Q: What is the target?

A: It is a toxin of the RelE/ParE family, from a type II toxin-antitoxin system in Myxococcota. The sequence may cover just one domain.

Q: The binder is a 73-residue minibinder, and these are the starting sequences.

Target: MFLPAHPEALFELNQAVAWHEHERPGYGALLFAEVERKVAQAARLPRSGAPLPGFEAHHDVRKYVVRRFRYLVITALVDERLRVIAVAHTSREPGYWRDRLI

Binder: QLAELFFAFRSDEEAREYAKEFVKILKSKYGDKYSIAELEEFLKGMLEIALRFLPEDKREKYMKFFLDALRNS

Modelled complex:
Amino acid sequence: MFLPAHPEALFELNQAVAWHEHERPGYGALLFAEVERKVAQAARLPRSGAPLPGFEAHHDVRKYVVRRFRYLVITALVDERLRVIAVAHTSREPGYWRDRLI
Amino acid sequence: QLAELFFAFRSDEEAREYAKEFVKILKSKYGDKYSIAELEEFLKGMLEIALRFLPEDKREKYMKFFLDALRNS
Repeated sequence: MFLPAHPEALFELNQAVAWHEHERPGYGALLFAEVERKVAQAARLPRSGAPLPGFEAHHDVRKYVVRRFRYLVITALVDERLRVIAVAHTSREPGYWRDRLI
Repeated sequence: QLAELFFAFRSDEEAREYAKEFVKILKSKYGDKYSIAELEEFLKGMLEIALRFLPEDKREKYMKFFLDALRNS
């Protein structure tokens, strides 16, 4: 059972796509495709992402590396439902999205 | 698919509430810099990409929820 992506994660995805498309035509589309691939993997195989330490076990926080780009897809269980909680650029402070778990 | 995890709404009410939350984020980041009309164009551009994998009736319906949320905010 899934939750919709956290609204901040949707914003982060769209911002990242727009930025890369502006920097180089076609690169936003490539980023989108790579994120889509990781989200599909998480939906099909929710334990396939790398577990992140420092979070409560029932949240089962995991990361998925977006190939060729400096982003992570972060997933967690919120009320036992899988949710994308961040599309995080790797330059950001690790765990800045922690408050999205509630 | 992105649509299955990103837009897993259980009801239209849930989708409308989600749209309100997204619009709050959009306005918090850009509301001081852009008019409502400019924010509307930005919102349409962002969501045309994100909603593209949904059936057309859901694309139109959810886009309306987001636009209504912006116009009523």

Where do they meet?

A: The target's site takes in the loop from F2 to H6, helical residues from P7 to Q15 and from F32 to A43, and strand residues R81, V84 and V87. All structures and effects on binding described here come from computational prediction, not from laboratory measurement.

Q: Each variant is compared with the parent, the best design so far. What does the binder mutation Y18V do?

A: Y18, in helix 2, lies against the target's P4, A5, P7 and L10 and hydrogen-bonds to the backbone of A5. The variant is expected to be a weaker binder. Valine only grazes L10, and the binder shifts position, probably because so short a side chain replaces neither the ring's packing nor its hydroxyl.

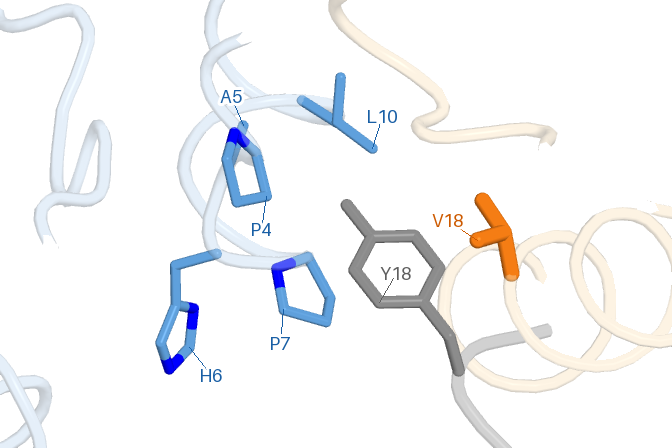
Binder mutation Y18V near target P4, A5, P7 and L10, with the old side chain gray, the new one orange and target residues blue. Only one of the repeated predictions is pictured each time, with dashes for its possible hydrogen bonds; the description keeps to bonds found in a majority of the models.

Q: What about R10F?

A: The binder's loop residue R10 sits near the target's R81, another positive charge. A weaker binder is expected with phenylalanine. The ring rests against R81 and the like-charge pairing is gone, so the contacts do not explain the loss.

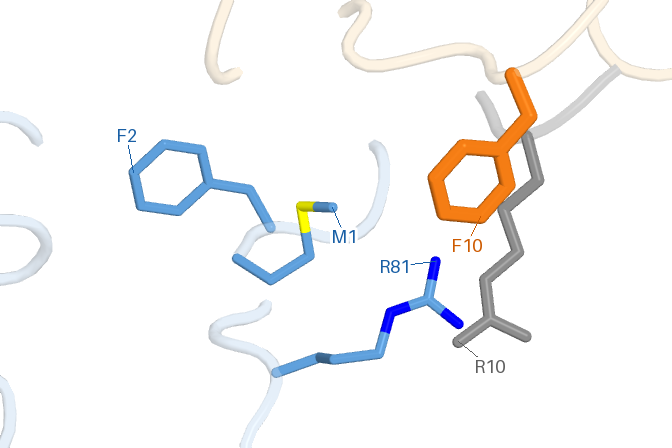
R10F beside target M1, F2 and R81.

Q: And L2M, in helix 1?

A: L2 touches the target's L13, F32, E36 and V39. Expected binding stays about the same, and the parent is kept. Methionine trades L13 for V35 and holds the rest, suggesting that either greasy side chain suits this patch.

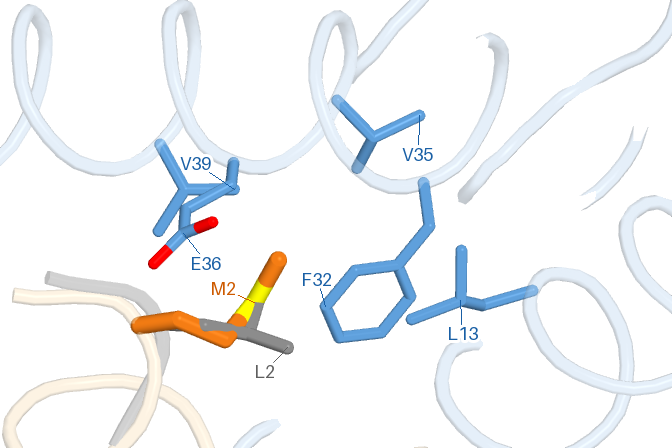
L2M with target L13, F32, V35, E36 and V39.

Q: How does F6L fare?

A: F6, also in helix 1, nestles among the target's A5, L10, L13, V39 and V84 and makes a backbone-to-backbone hydrogen bond with A5. This variant is expected to be a weaker binder. Leucine keeps that bond but loses the packing, and the binder's L5 leaves target L82 and V84. A less filled pocket may contribute, at least in this parent.

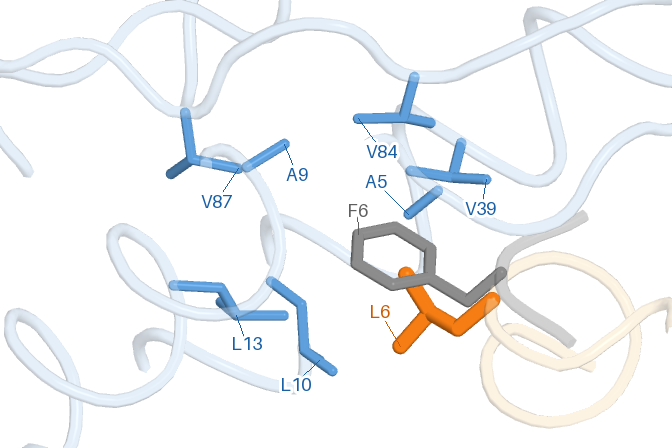
F6L among target A5, L10, L13, V39 and V84.

Q: What happens with F22Y?

A: F22, in helix 2, presses against the target's L10 and F11. With tyrosine, the design is expected to be a stronger binder, and it becomes the parent. The ring keeps both contacts and adds a hydrogen bond to target N14, the likely benefit of putting a hydroxyl at the polar edge of a hydrophobic patch.

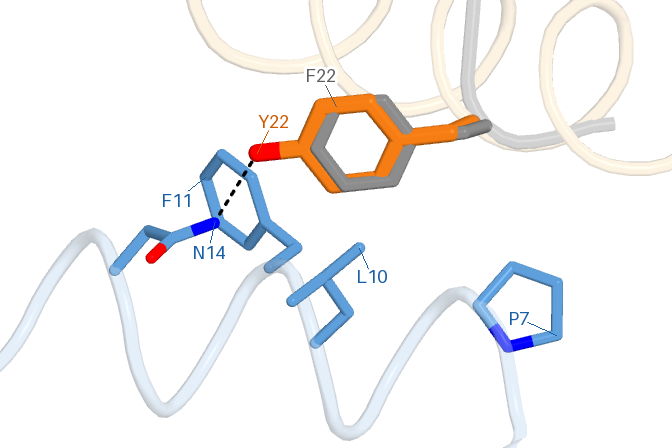
F22Y beside target P7, L10, F11 and N14.

Q: And I49V, in helix 3?

A: In this parent, I49 contacts the target's F32. The variant is expected to be a stronger binder, so V49 is carried forward. Valine touches the same ring with one carbon fewer, and the contacts give no clear reason for the gain.

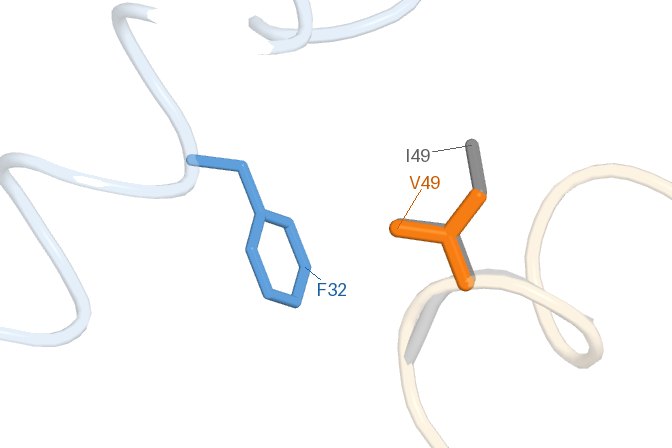
I49V next to target F32.

Q: What about F7L together with Y30L?

A: The binder's loop residue F7 leans on target L10, and Y30, in helix 2, on target F11. The pair is expected to make a weaker binder. Both leucines only skim the target, and a salt bridge from binder R52 to target E36 disappears, though binder K29 gains one to target E8. Thinner packing may be responsible, but neither mutation can be singled out.

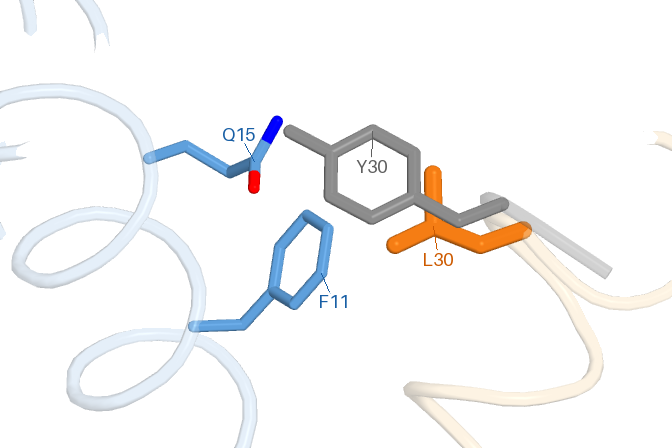
Y30L, one of the paired mutations, near target F11 and Q15.

Q: What does I25F do?

A: I25, in helix 2, fits against the target's P7, E8 and F11. Here a much weaker binder is expected. Phenylalanine retains only the E8 contact, probably because its ring is too bulky to settle between P7 and F11.

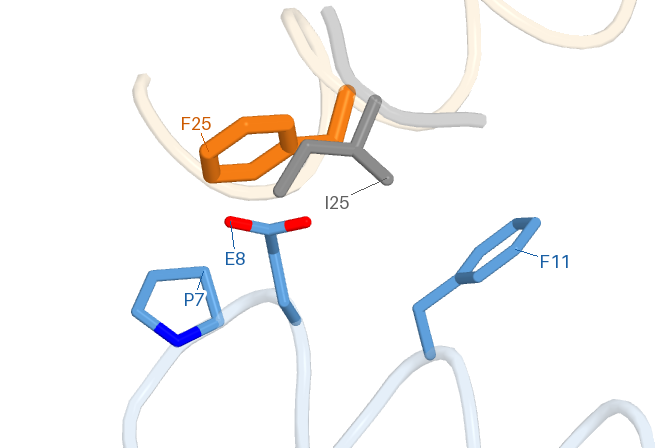
I25F with target P7, E8 and F11.

Q: And E21F with K29H?

A: Both lie in helix 2, where E21 touches target P7 and K29 touches target F11. Together they are expected to give a weaker binder. The new side chains keep those same partners, so the contacts reveal neither the cause nor which mutation matters.

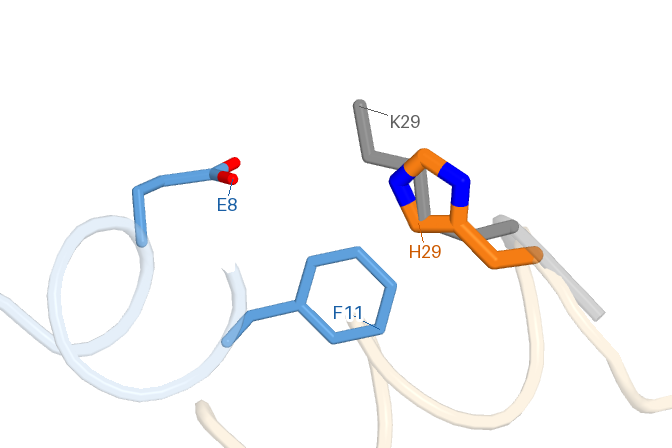
K29H, one of the paired mutations, near target E8 and F11.

Q: How does Y30L fare alongside M46Q?

A: Y30 rests on target F11, and M46, in helix 3, on target N14. This combination is expected to be a stronger binder, and both mutations enter the parent. L30 sits against F11, while Q46 keeps N14 and hydrogen-bonds to target Q15. The binder's K29 also regains its salt bridge to target E8. An amide plausibly suits the polar N14 and Q15, but the credit belongs to the pair.

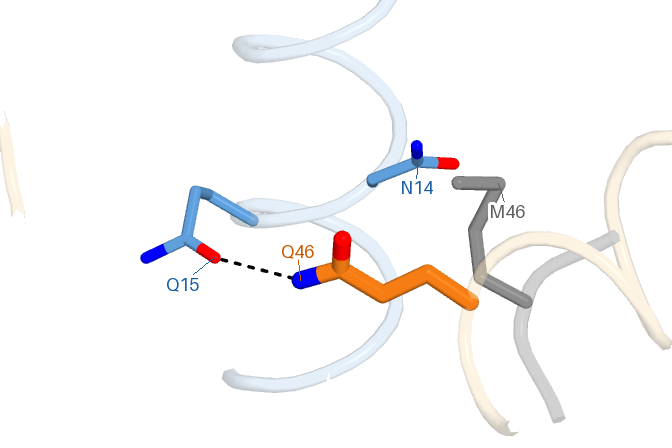
M46Q, one of the paired mutations, beside target N14 and Q15.

Q: What about A8E with L30Y?

A: The binder's loop residue A8 touches target F2, and L30 touches target F11. The expectation is a weaker binder. Tyrosine keeps F11 and hydrogen-bonds to target Q15, but glutamate only brushes target F2, L3 and P4, and binder L26 loses F11. A charge may sit poorly by that nonpolar loop, though the two effects cannot be separated.

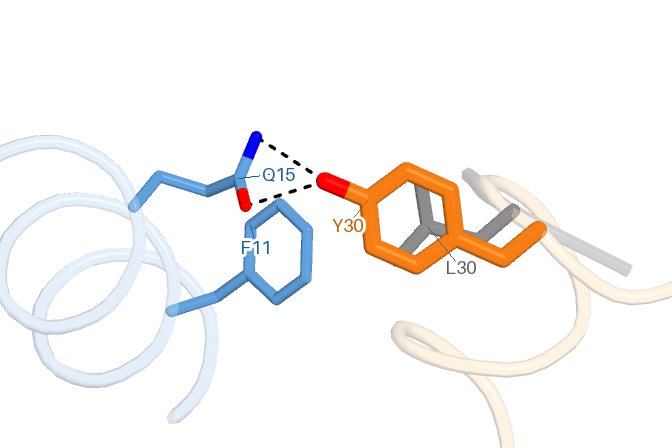
L30Y, one of the paired mutations, with target F11 and Q15.

Q: And F53K?

A: F53, in a binder loop, makes only faint contact with target E36 in this parent. The variant is expected to bind about as well, and the parent stays. Lysine forms a salt bridge with E36, but an exposed charge pair may earn little in competition with water.

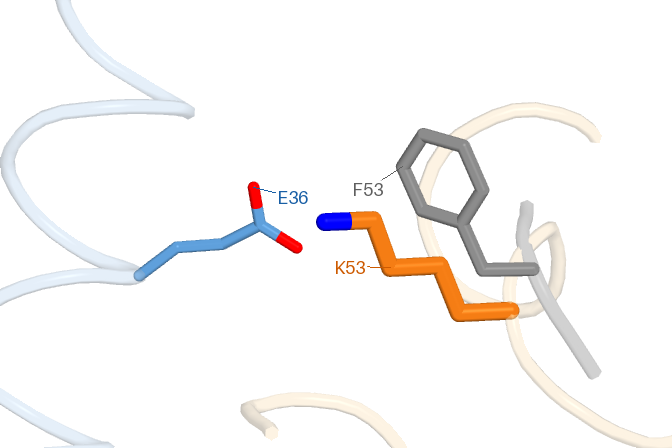
F53K near target E36.

Q: What happens with A8N and A50T together?

A: A8 lies against target F2, while A50, in helix 3, hardly reaches target L10, N14 and F32. The result is expected to be a weaker binder. Asparagine hydrogen-bonds to the backbone of F2, and threonine meets target L13 and F32 and hydrogen-bonds to N14. However, binder L2 loses L13 and binder V49 loses F32, so the new contacts may come at the expense of useful old ones.

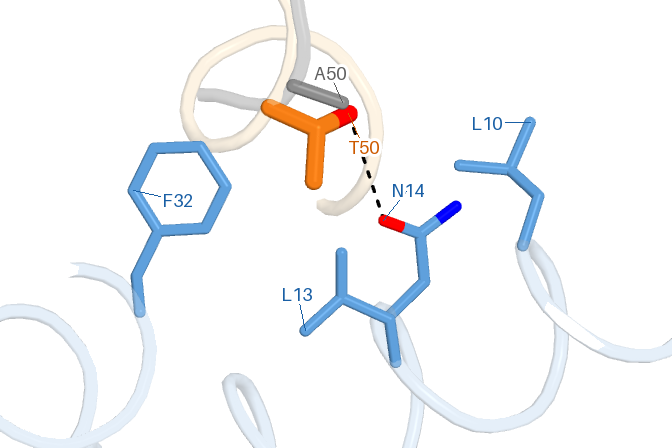
A50T, one of the paired mutations, among target L10, L13, N14 and F32.

Q: What about combining F6L and F53K?

A: F6 fills the pocket of target A5, L10, L13, V39 and V84, and F53 grazes target E36. Little change in binding is expected, and neither mutation is adopted. L6 keeps only its packing and backbone bond with A5, while K53 pairs with E36. Since F6L alone hurt an earlier parent, the salt bridge or the intervening mutations may offset its cost.

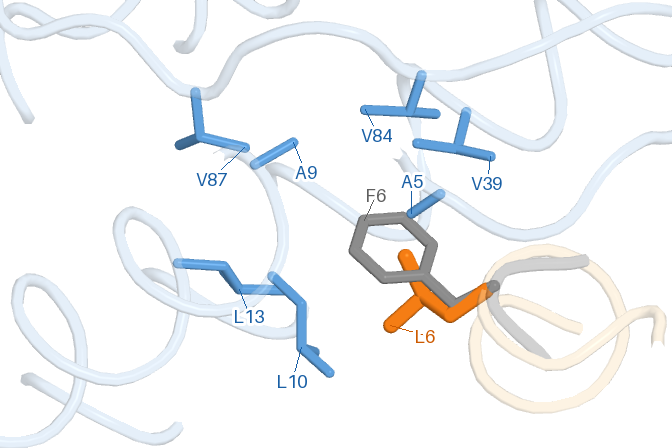
F6L, paired here with F53K, among target A5, L10, L13, V39 and V84.

Q: And F6N with Y22Q?

A: F6 occupies that same pocket, and Y22 covers target L10 and F11 while hydrogen-bonding to N14. This variant is expected to be a much weaker binder. No reliable bound arrangement emerges, so its contacts cannot be described. Swapping two rings for polar amides probably removes too much hydrophobic packing, though each one's share is unknown.

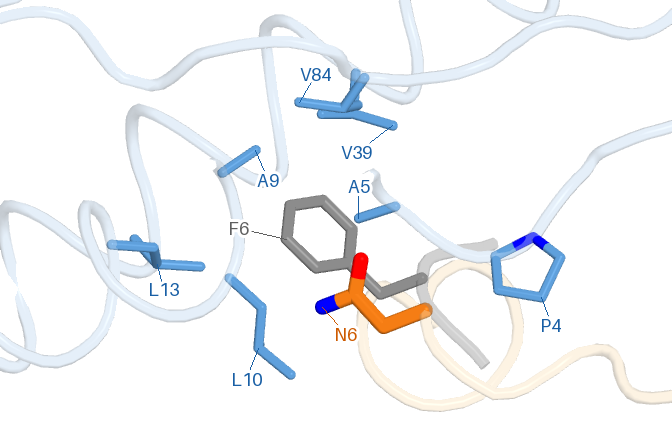
F6N, one of the paired mutations, with target A5, L10, L13, V39 and V84.

Q: How does I25V fare?

A: I25 contacts target P7, E8 and F11. Expected binding is essentially unchanged, so isoleucine stays. Valine holds all three contacts, which, set against the phenylalanine result, suggests that this spot prefers a compact branched side chain.

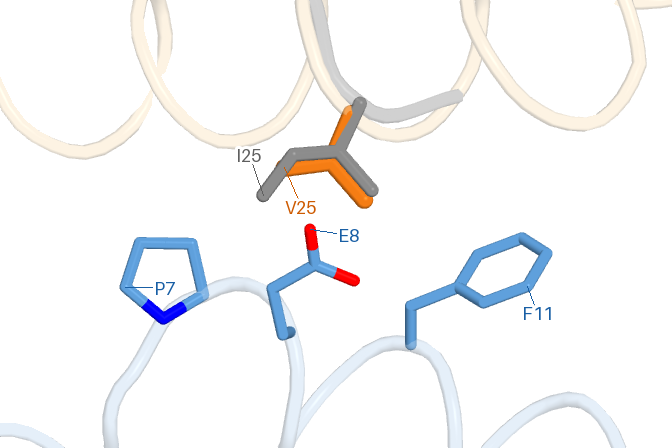
I25V with target P7, E8 and F11.

Q: What does K29R do?

A: K29 forms a salt bridge with target E8 and lies along F11. The variant is expected to be neither a stronger nor a weaker binder, and lysine is retained. Arginine makes both interactions, as befits another long, positively charged side chain.

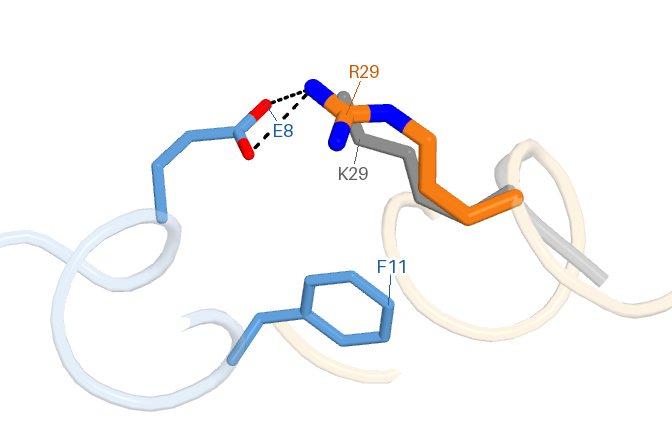
K29R beside target E8 and F11.

Q: And Y22I?

A: Y22 spans target L10 and F11 and hydrogen-bonds to N14. With isoleucine, a much weaker binder is expected. It touches target P7 and F11 but loses L10 and N14, and binder L2 comes away from target L13, F32 and V35. The position seems to need a ring's reach and flat surface, beyond simple hydrophobicity.

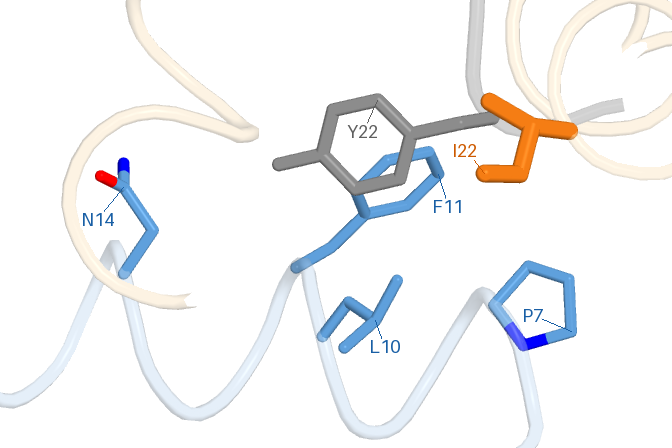
Y22I near target P7, L10, F11 and N14.

Q: Which design comes out best overall?

A: The one carrying F22Y, Y30L, M46Q and I49V. It is expected to be a much stronger binder than the starting design, and its interface is predicted with confidence.

Its sequence is: QLAELFFAFRSDEEAREYAKEYVKILKSKLGDKYSIAELEEFLKGQLEVALRFLPEDKREKYMKFFLDALRNS

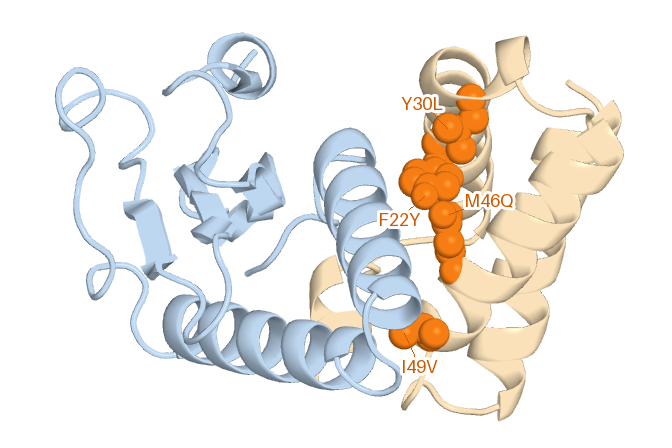
The whole final complex, with the target pale blue, the binder pale orange and side chains that differ from the start as orange spheres.

Q: What does this target want from a binder?

A: The predictions favor an aromatic core whose hydroxyls find partners: binder Y18 over target P4 to L10, bonding to the A5 backbone, and binder Y22 over target L10 and F11, bonding to N14. Binder F6 fills the neighboring hydrophobic pocket, although leucine is tolerated in one combination.

Around that core, they favor leucine or methionine at binder position 2, isoleucine or valine at 25 against target P7 and F11, and valine at 49 against target F32. Lysine or arginine at binder position 29 complements target E8. Binder L30 and Q46, supported only as a pair, meet target F11 and the polar N14 and Q15.

The predictions argue against small aliphatic residues at binder positions 18 and 22, a bulky ring at 25, phenylalanine at 10, and polar amides at 6 and 22 together. Both variants that replace binder A8 also fall behind, though each carries a second mutation. An added hydrogen bond or salt bridge does not by itself ensure stronger predicted binding, especially when existing packing is lost.